# Substitutions in a minibinder against a fructose-specific PTS IIA component

The target was the PTS system fructose-specific IIA component from Enterobacterales.

Target sequence: MSFLNANAVNLNIGGNSAYSVLKNLAAMAADLGYINDKQAFMQTLLLREQNHSTGFGSGVAVPHGKSVAVVKPFVLFARSTLDIDWKAMDGEGVNCWICIGIPEIGGEEQVNVISTLCRKIIHQDFIQQLKTGNAQDVVALLNQTLS

Starting binder sequence: SRRERRRRIRRLIRRLQAAIREQEELFAEYQAAQERARRRGGGRAASLAIFREWRRKGFNGPQAIHAYKELVQDLRRELA

A model of the two together, with the target as the first chain:
């Protein structure tokens, strides 16, 4: 199963706060037809972040949520020119987001994605490619990494 | 099949629980290292150096531990 295509990549997402970035990620998912209730999915992402931050370090966060609003499992990538406070464990701001949506049934795909990303984020070459690659580079990197 | 999917879910739970145990052990060692540095008067630079050292040892951070625990809860609900 392919996790991303180029339509699922936004290299200049808007927002100057965690709330506004999450709102824009949900809007992106809705525009792609990945979710059928933008506000419900945004609430799921927000509640997950409020419990424990998904800012795993090195400028990367992994907002994720399991919701009835999710039509099919999906992964999105977004990047910004701004660093946003995400309460990341290394104290750094976040400017890359790998957003994951899972329908109410079928949560096991999320395990492999999140555990793999937690391990990869310590590698500077992986991070540099996320921060500087074009959409095709990012798609190739993430699909290879998450396959 | 449902039976095969449930078997996969149980395997994933066991893998996550093992990862949680490993990460919690690393976290305890990390916290002890941070406390020793603080008692010796170490500042922010010492604290960051210890954080980077433990990342190299495979500590994924406390946020990762919480993510793993949430995943276990989600998977257990699918077995219920």
């Amino acid at each position: 199963m392919s996790f991303l295509n180029a339509n699922a990549v936004n290299l200049n997402i808007g927002g100057n706060s965690a709330y506004s970035v999450l709102k824009n990620l949900a809007a992106m998912a809705a525009d792609l037809g990945y979710i059928n209730d933008k506000q419900a999915f945004m609430q799921t992402l927000l509640l997950r972040e409020q419990n424990h931050s998904t800012g795993f370090g090195s400028g990367v966060a992994v907002p994720h949520g399991k919701s009835v609003a999710v039509v099919k499992p999906f992964v999105l990538f977004a990047r910004s020119t701004l660093d946003i406070d995400w309460k990341a464990m290394d104290g750094e701001g976040v400017n890359c987001w790998i957003c994951i949506g899972i329908p109410e049934i079928g949560g096991e795909e999320q395990v492999n994605v999140i555990s793999t990303l937690c391990r990869k984020i310590i590698h500077q070459d992986f991070i540099q490619q996320l921060k500087t690659g074009n959409a095709q580079d990012v798609v190739a990197l993430l699909n290879q990494t998450l396959s | 099949s449902r039976r095969e999917r449930r078997r996969r879910i149980r395997r994933l739970i066991r893998r996550l629980q093992a990862a949680i145990r490993e990460q919690e052990e690393l976290f305890a060692e990390y916290q002890a290292a941070q406390e020793r540095a603080r008692r010796r008067g170490g500042g922010r630079a010492a604290s960051l150096a210890i954080f980077r050292e433990w990342r190299r040892k495979g500590f994924n951070g406390p946020q990762a531990i919480h993510a793993y625990k949430e995943l276990v809860q989600d998977l257990r609900r699918e077995l219920a």

Each binding outcome came from a predicted interface, so structures and outcomes alike were computed, not measured.

(1) The first trial combined F51->V and Q63->R in the starting binder. F51, in helix 2, lay against target M89 and D90. Q63, in helix 3, contacted target S53, F56 and M89 and hydrogen-bonded to the backbone of target K87. The pair was predicted to impair binding. No reliable binding pose emerged. Valine may have covered M89 less well, or the long, charged arginine may have fitted poorly beside F56, but the two effects were not separated.

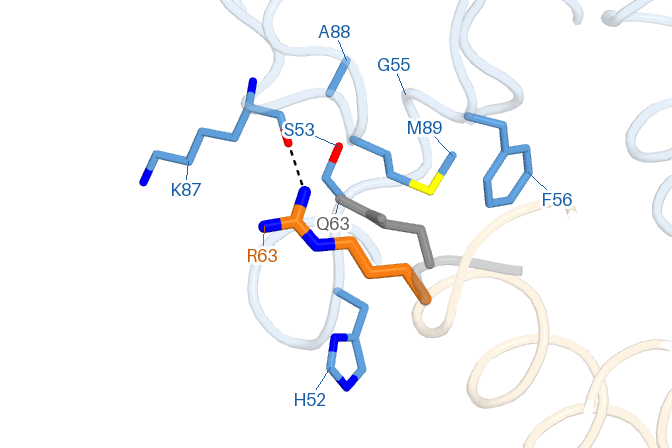
Binder Q63->R near target S53, F56, K87 and M89, with the old side chain in gray, the new one in orange and target residues in blue. Only one of the repeated predictions is pictured each time, with dashes for its possible hydrogen bonds; the discussion ignores those that don't recur across predictions.

(2) L71->K replaced a helix 3 leucine that rested on target Q110, V111 and I114. The substitution was computed to be unfavorable. The variant could not be placed on the target with confidence. V111 and I114 offer a hydrophobic surface, where a lysine would probably pay the cost of shedding water without finding a partner for its charge.

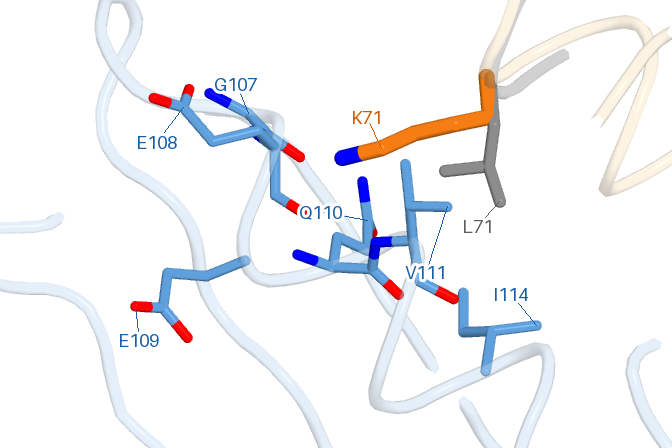
Binder L71->K, overlaid on the parent pose, near target Q110, V111 and I114.

(3) L16->F and L71->M were introduced together. L16, in helix 1, touched target V111, while L71 met the same valine along with target Q110 and I114. The combination was predicted to be damaging. Its binding geometry remained uncertain. Both replacements were hydrophobic, which suggested that shape mattered around V111 as well as nonpolar character, although either substitution could have been responsible.

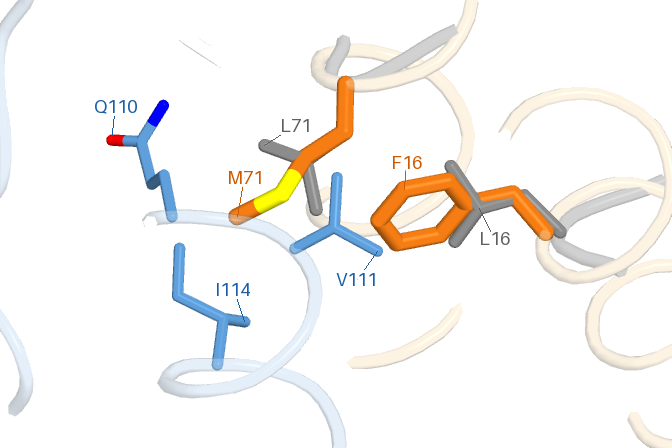
Binder L71->M and L16->F, overlaid on the parent pose, near target Q110, V111 and I114.

(4) In helix 3, H66->T exchanged a histidine that both leaned against target H52 and hydrogen-bonded to it. This was predicted to impair binding. The model gave no dependable pose from which to read new contacts. Threonine can form hydrogen bonds, but it may have been too short to reach H52, and its branched side chain is less suited to a helix.

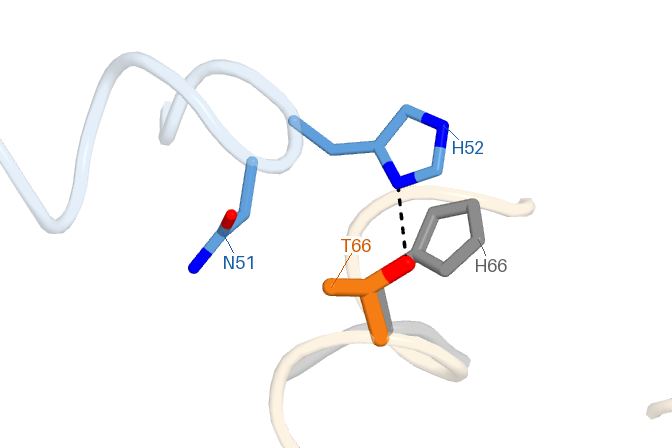
Binder H66->T beside target N51 and H52.

(5) E70->N altered a helix 3 glutamate that only grazed target R48 and N51. The change was computed to be unfavorable. No well-defined complex was obtained, and the faint original contacts explained little. One possibility was that the neutral amide gave up an electrostatic attraction to R48, which would not require close packing.

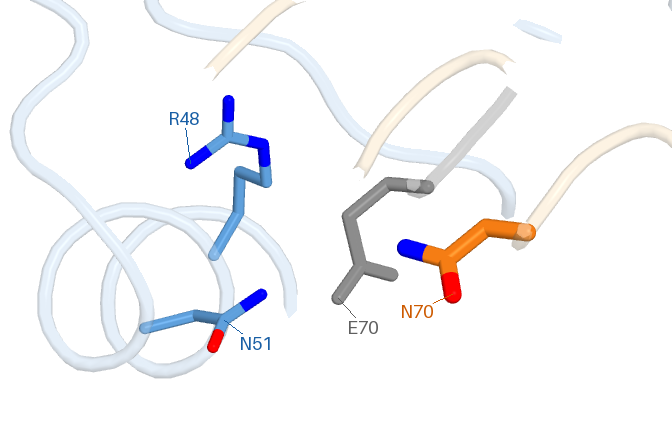
Binder E70->N beside target R48 and N51.

(6) R55->Q was made in helix 2, where the arginine hydrogen-bonded to the backbone of target F56 and lay against target I122. It was predicted to improve binding greatly, and the variant became the parent sequence. Q55 stayed against I122 and hydrogen-bonded to that residue's backbone, while binder Y68 gained contact with target C118. The shorter, neutral side chain may have allowed better seating against the target in this sequence background.

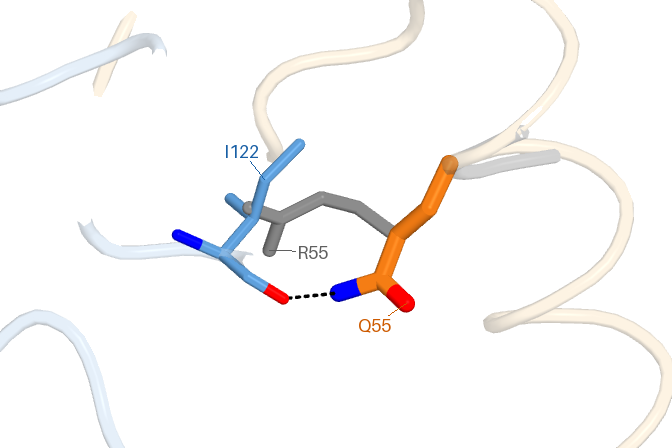
Binder R55->Q beside target I122, with the previous binder overlaid on the new pose.

(7) This trial paired L12->P with L71->R. L12, in helix 1, contacted target E108, and L71 covered target Q110, V111 and I114. Together the substitutions were predicted to be severely damaging. The binder's placement was left unresolved. Proline lacks the backbone hydrogen needed within a helix and may have distorted helix 1, while arginine, like lysine in trial 2, brought a charge to a hydrophobic site. Their individual contributions were unknown.

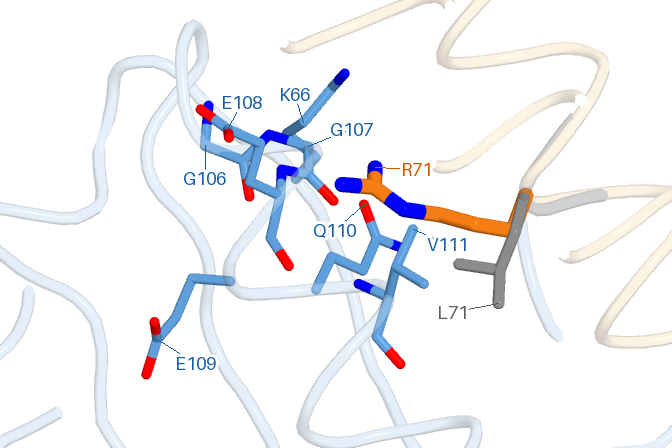
Binder L71->R, overlaid on the parent pose, near target E108, Q110 and V111.

(8) R8->N replaced a helix 1 arginine that lay alongside target E108 and formed a salt bridge with it. The result was computed to be unfavorable. N8 made only marginal contact with E108. Being short and uncharged, asparagine could not reproduce the ion pair, the likely reason for the decline.

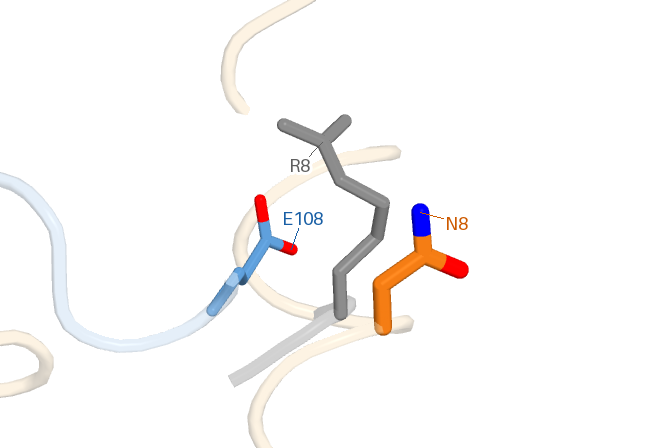
Binder R8->N beside target E108.

(9) A67->W enlarged a helix 3 residue that, in the parent sequence, scarcely reached target I114 and C118. It was predicted to impair binding. W67 contacted target S53, T54, F56, H64 and I114 and hydrogen-bonded to the S53 backbone. However, binder Q55 lost its hydrogen bond to target I122, and binder Q63 and Y68 separated from target F56 and S115, respectively. The bulky ring apparently made its contacts at the expense of those around it.

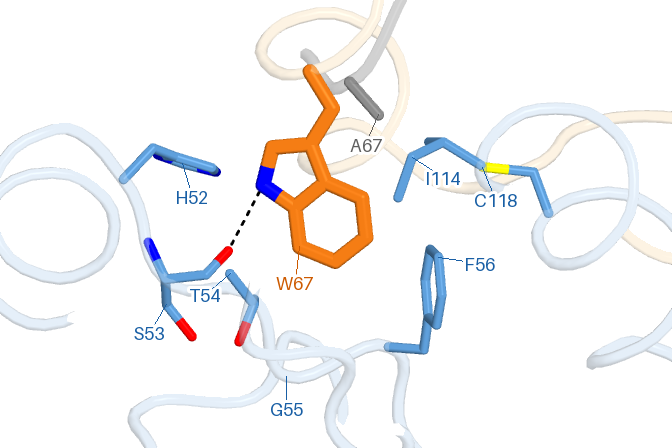
Binder A67->W among target S53, T54, F56, I114 and C118.

(10) One turn earlier in helix 3, A64->L replaced an alanine seated against target C118. This substitution was computed to be strongly unfavorable. Leucine still touched C118 but acquired no new partner. Binder Y68 lost contact with that cysteine, and the hydrogen bond from binder Q55 to target I122 disappeared. The site probably had room for little more than a methyl group, so that leucine wedged the surfaces apart.

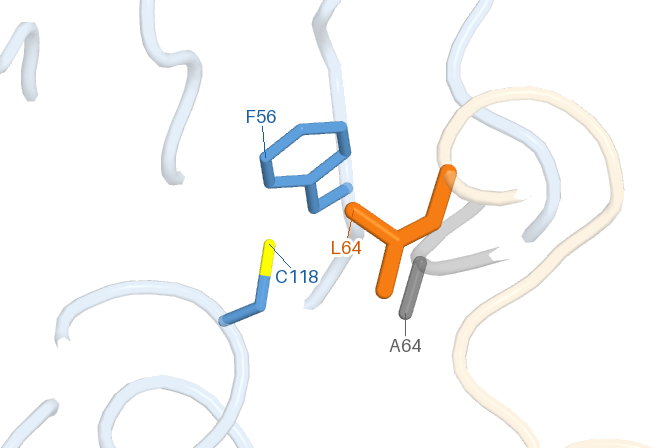
Binder A64->L beside target F56 and C118.

(11) N60->Q lengthened a residue in the loop between helices 2 and 3 that only brushed target C118, R119 and I122. It was predicted to be highly advantageous and was carried forward with Q55. Q60 packed against all three target residues, suggesting that one extra methylene supplied the necessary reach while preserving the amide. Binder Y30 also gained contact with target M89. The predicted gain came despite the loss of hydrogen bonds from binder Q55, E70 and D74 to target I122, N51 and Q110, respectively.

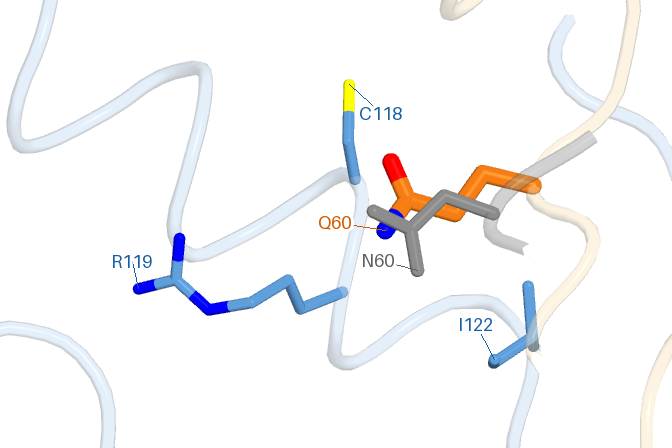
Binder N60->Q beside target C118, R119 and I122.

(12) F51->M exchanged the helix 2 phenylalanine, which now rested on target M89. The substitution was predicted to be tolerated, with no clear gain, and the parent sequence was kept. M51 touched target M89 and D90, and binder Q63 added a hydrogen bond to the backbone of target G55. A flexible hydrophobic side chain of similar size thus seemed able to stand in for the ring.

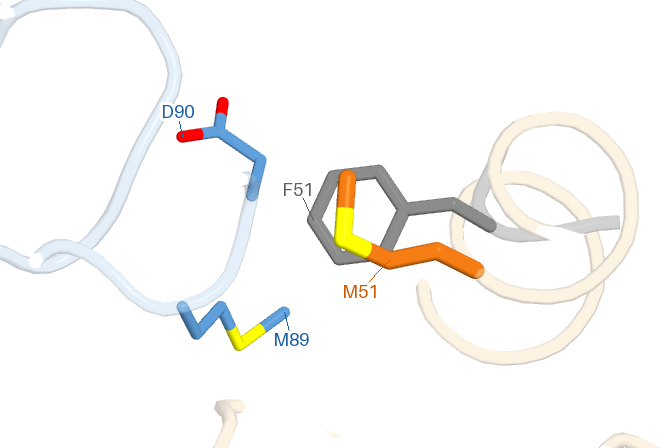
Binder F51->M beside target M89 and D90.

(13) R52->Q changed a helix 2 arginine in glancing contact with target Q124. The change was predicted to be damaging. Q52 had no persistent partner on the target. So small a difference in contacts did not account for the outcome, which might instead have reflected longer-range electrostatics or an effect within the binder.

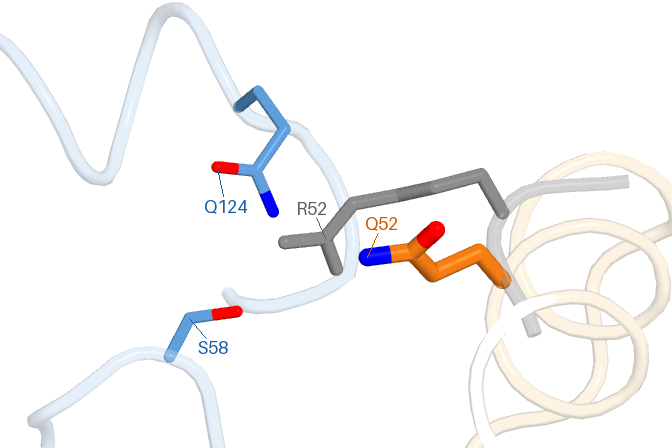
Binder R52->Q near target S58 and Q124.

(14) F51->W was combined with Q63->M. F51 contacted target M89, while Q63 lay against target F56 and M89 and hydrogen-bonded to the backbone of target K87. The pair was predicted to impair binding severely. W51 touched target M89 and D90, and M63 met target S53, T54 and F56. Binder L48 also reached D90, but binder R8 and L75 lost their packing against target E108 and G107, respectively. These distant losses suggested a shift of the binder, which could not be assigned to either substitution alone.

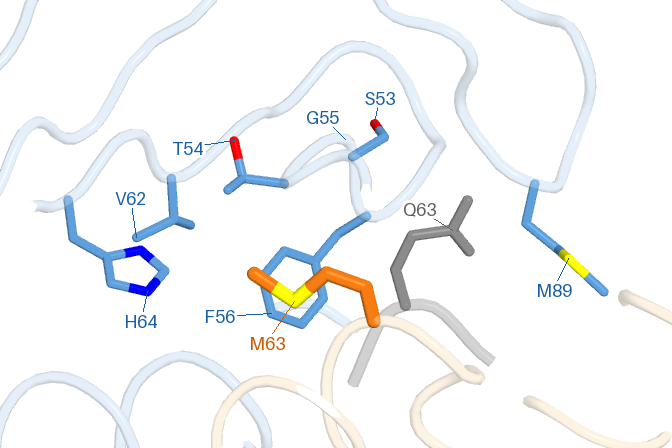
Binder Q63->M among target S53, T54, F56 and M89.

(15) Near the end of helix 3, L75->Y replaced a leucine lying against target G107 and V111. Tyrosine was computed to be unfavorable here. It contacted target K66, E108 and V111 and hydrogen-bonded to the target backbone at G106, G107 and E108. Meanwhile, binder R8, Q60 and L71 lost packing against target E108, I122 and Q110, respectively. As in trial 9, making room for a large aromatic group appeared to disturb the wider interface.

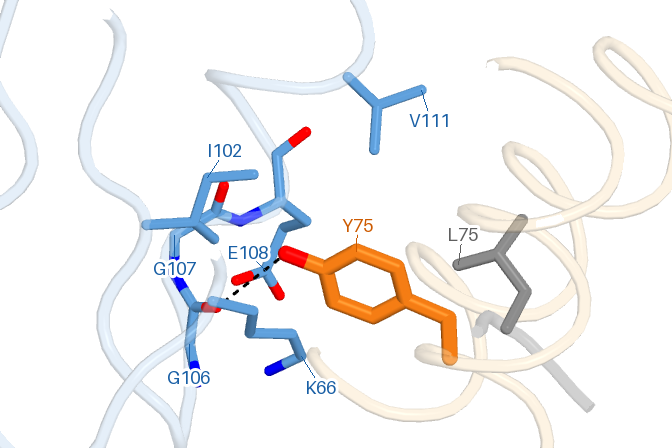
Binder L75->Y among target K66, G106, G107, E108 and V111.

(16) P62->S and Q63->P moved a proline one position along at the start of helix 3. P62 had touched target M89, and Q63 had contacted target F56 and M89 and hydrogen-bonded to the backbone of target K87. The pair was predicted to improve binding, and both substitutions entered the parent sequence. S62 hydrogen-bonded to target H52, and P63 nestled against target H52, T54, F56 and M89. Binder A64 and L75 gained contact with target F56 and E108, respectively, and binder E70 recovered its hydrogen bond to target N51. Binder R8 and L12 lost packing against E108, as did binder L71 against target Q110. Proline is readily accommodated in a helix's first turn, and its compact ring may have suited this surface, but its contribution was not isolated from that of serine.

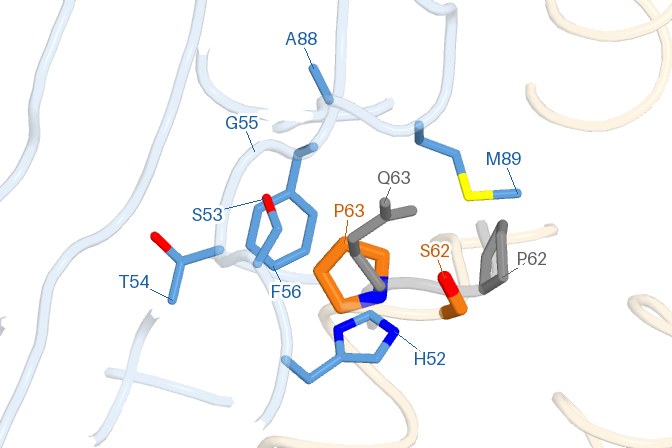
Binder Q63->P and P62->S among target H52, T54, F56 and M89.

(17) Q55->R restored the original residue at a position where glutamine now simply rested on target I122. The reversal was computed to be neutral and was not retained. R55 kept the I122 contact and again hydrogen-bonded to the backbone of target F56. The large predicted advantage of glutamine in trial 6 therefore seemed to depend on context, perhaps on the I122 hydrogen bond that had disappeared in trial 11.

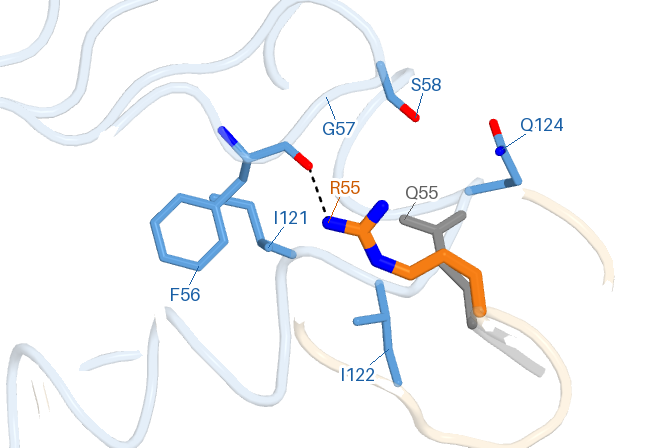
Binder Q55->R near target F56, G57, S58 and I122.

(18) F59->I replaced a loop phenylalanine that lay against target M89. Isoleucine was predicted to be tolerated without evident benefit, and the parent sequence stood. I59 maintained the M89 contact, although binder P63 no longer touched target H52. As at binder position 51, hydrophobic contact with the methionine seemed to matter more than aromaticity.

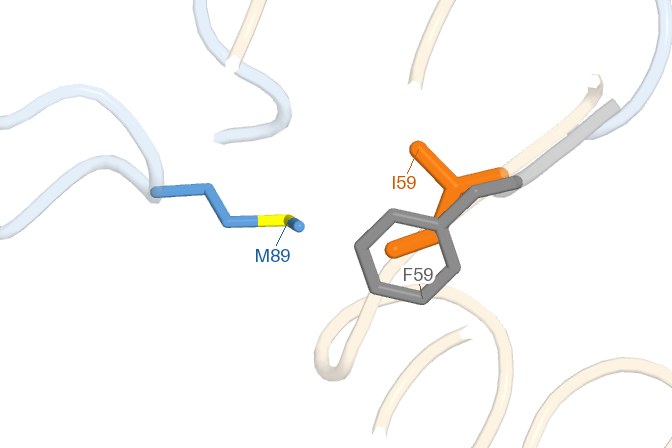
Binder F59->I beside target M89.

The best design overall carried R55->Q, N60->Q, P62->S and Q63->P. Its interface was modelled with confidence, and it was predicted to bind far better than the starting binder.

Final binder sequence: SRRERRRRIRRLIRRLQAAIREQEELFAEYQAAQERARRRGGGRAASLAIFREWQRKGFQGSPAIHAYKELVQDLRRELA

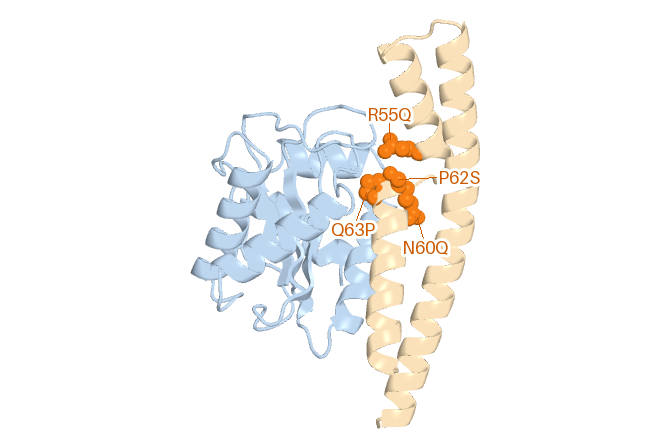
The final complex, with the target in pale blue, the binder in pale orange and side chains that differ from the start as orange spheres.

The predictions favored a binder with compact side chains where helix 3 faced target F56 and C118: alanine at 64 and 67, and proline at 63 in combination with serine at 62. Nearby, they favored the reach of binder Q60 toward target C118, R119 and I122. The hydrophobic surface around target V111 and I114 was best served by binder leucines, including L71 and L75. Around target M89, aromatic rings were dispensable, since methionine at binder position 51 and isoleucine at 59 were each tolerated. Binder position 55, against target I122, accepted glutamine or arginine in the final background.

At the polar margins, the predictions favored binder R8 opposite target E108, binder H66 against target H52, and binder E70, which in the final model formed a salt bridge with target R48 and a hydrogen bond with target N51. Binder R52 was also preferred, for unclear reasons. Salt bridges from binder R5 to target E108 and from binder E78 to target K66 were present but untested. The predictions argued against shortening the polar side chains at binder positions 8, 52, 66 and 70, placing a positive charge at 71, or adding bulk at 64, 67 or 75, even where the larger residue made new contacts of its own.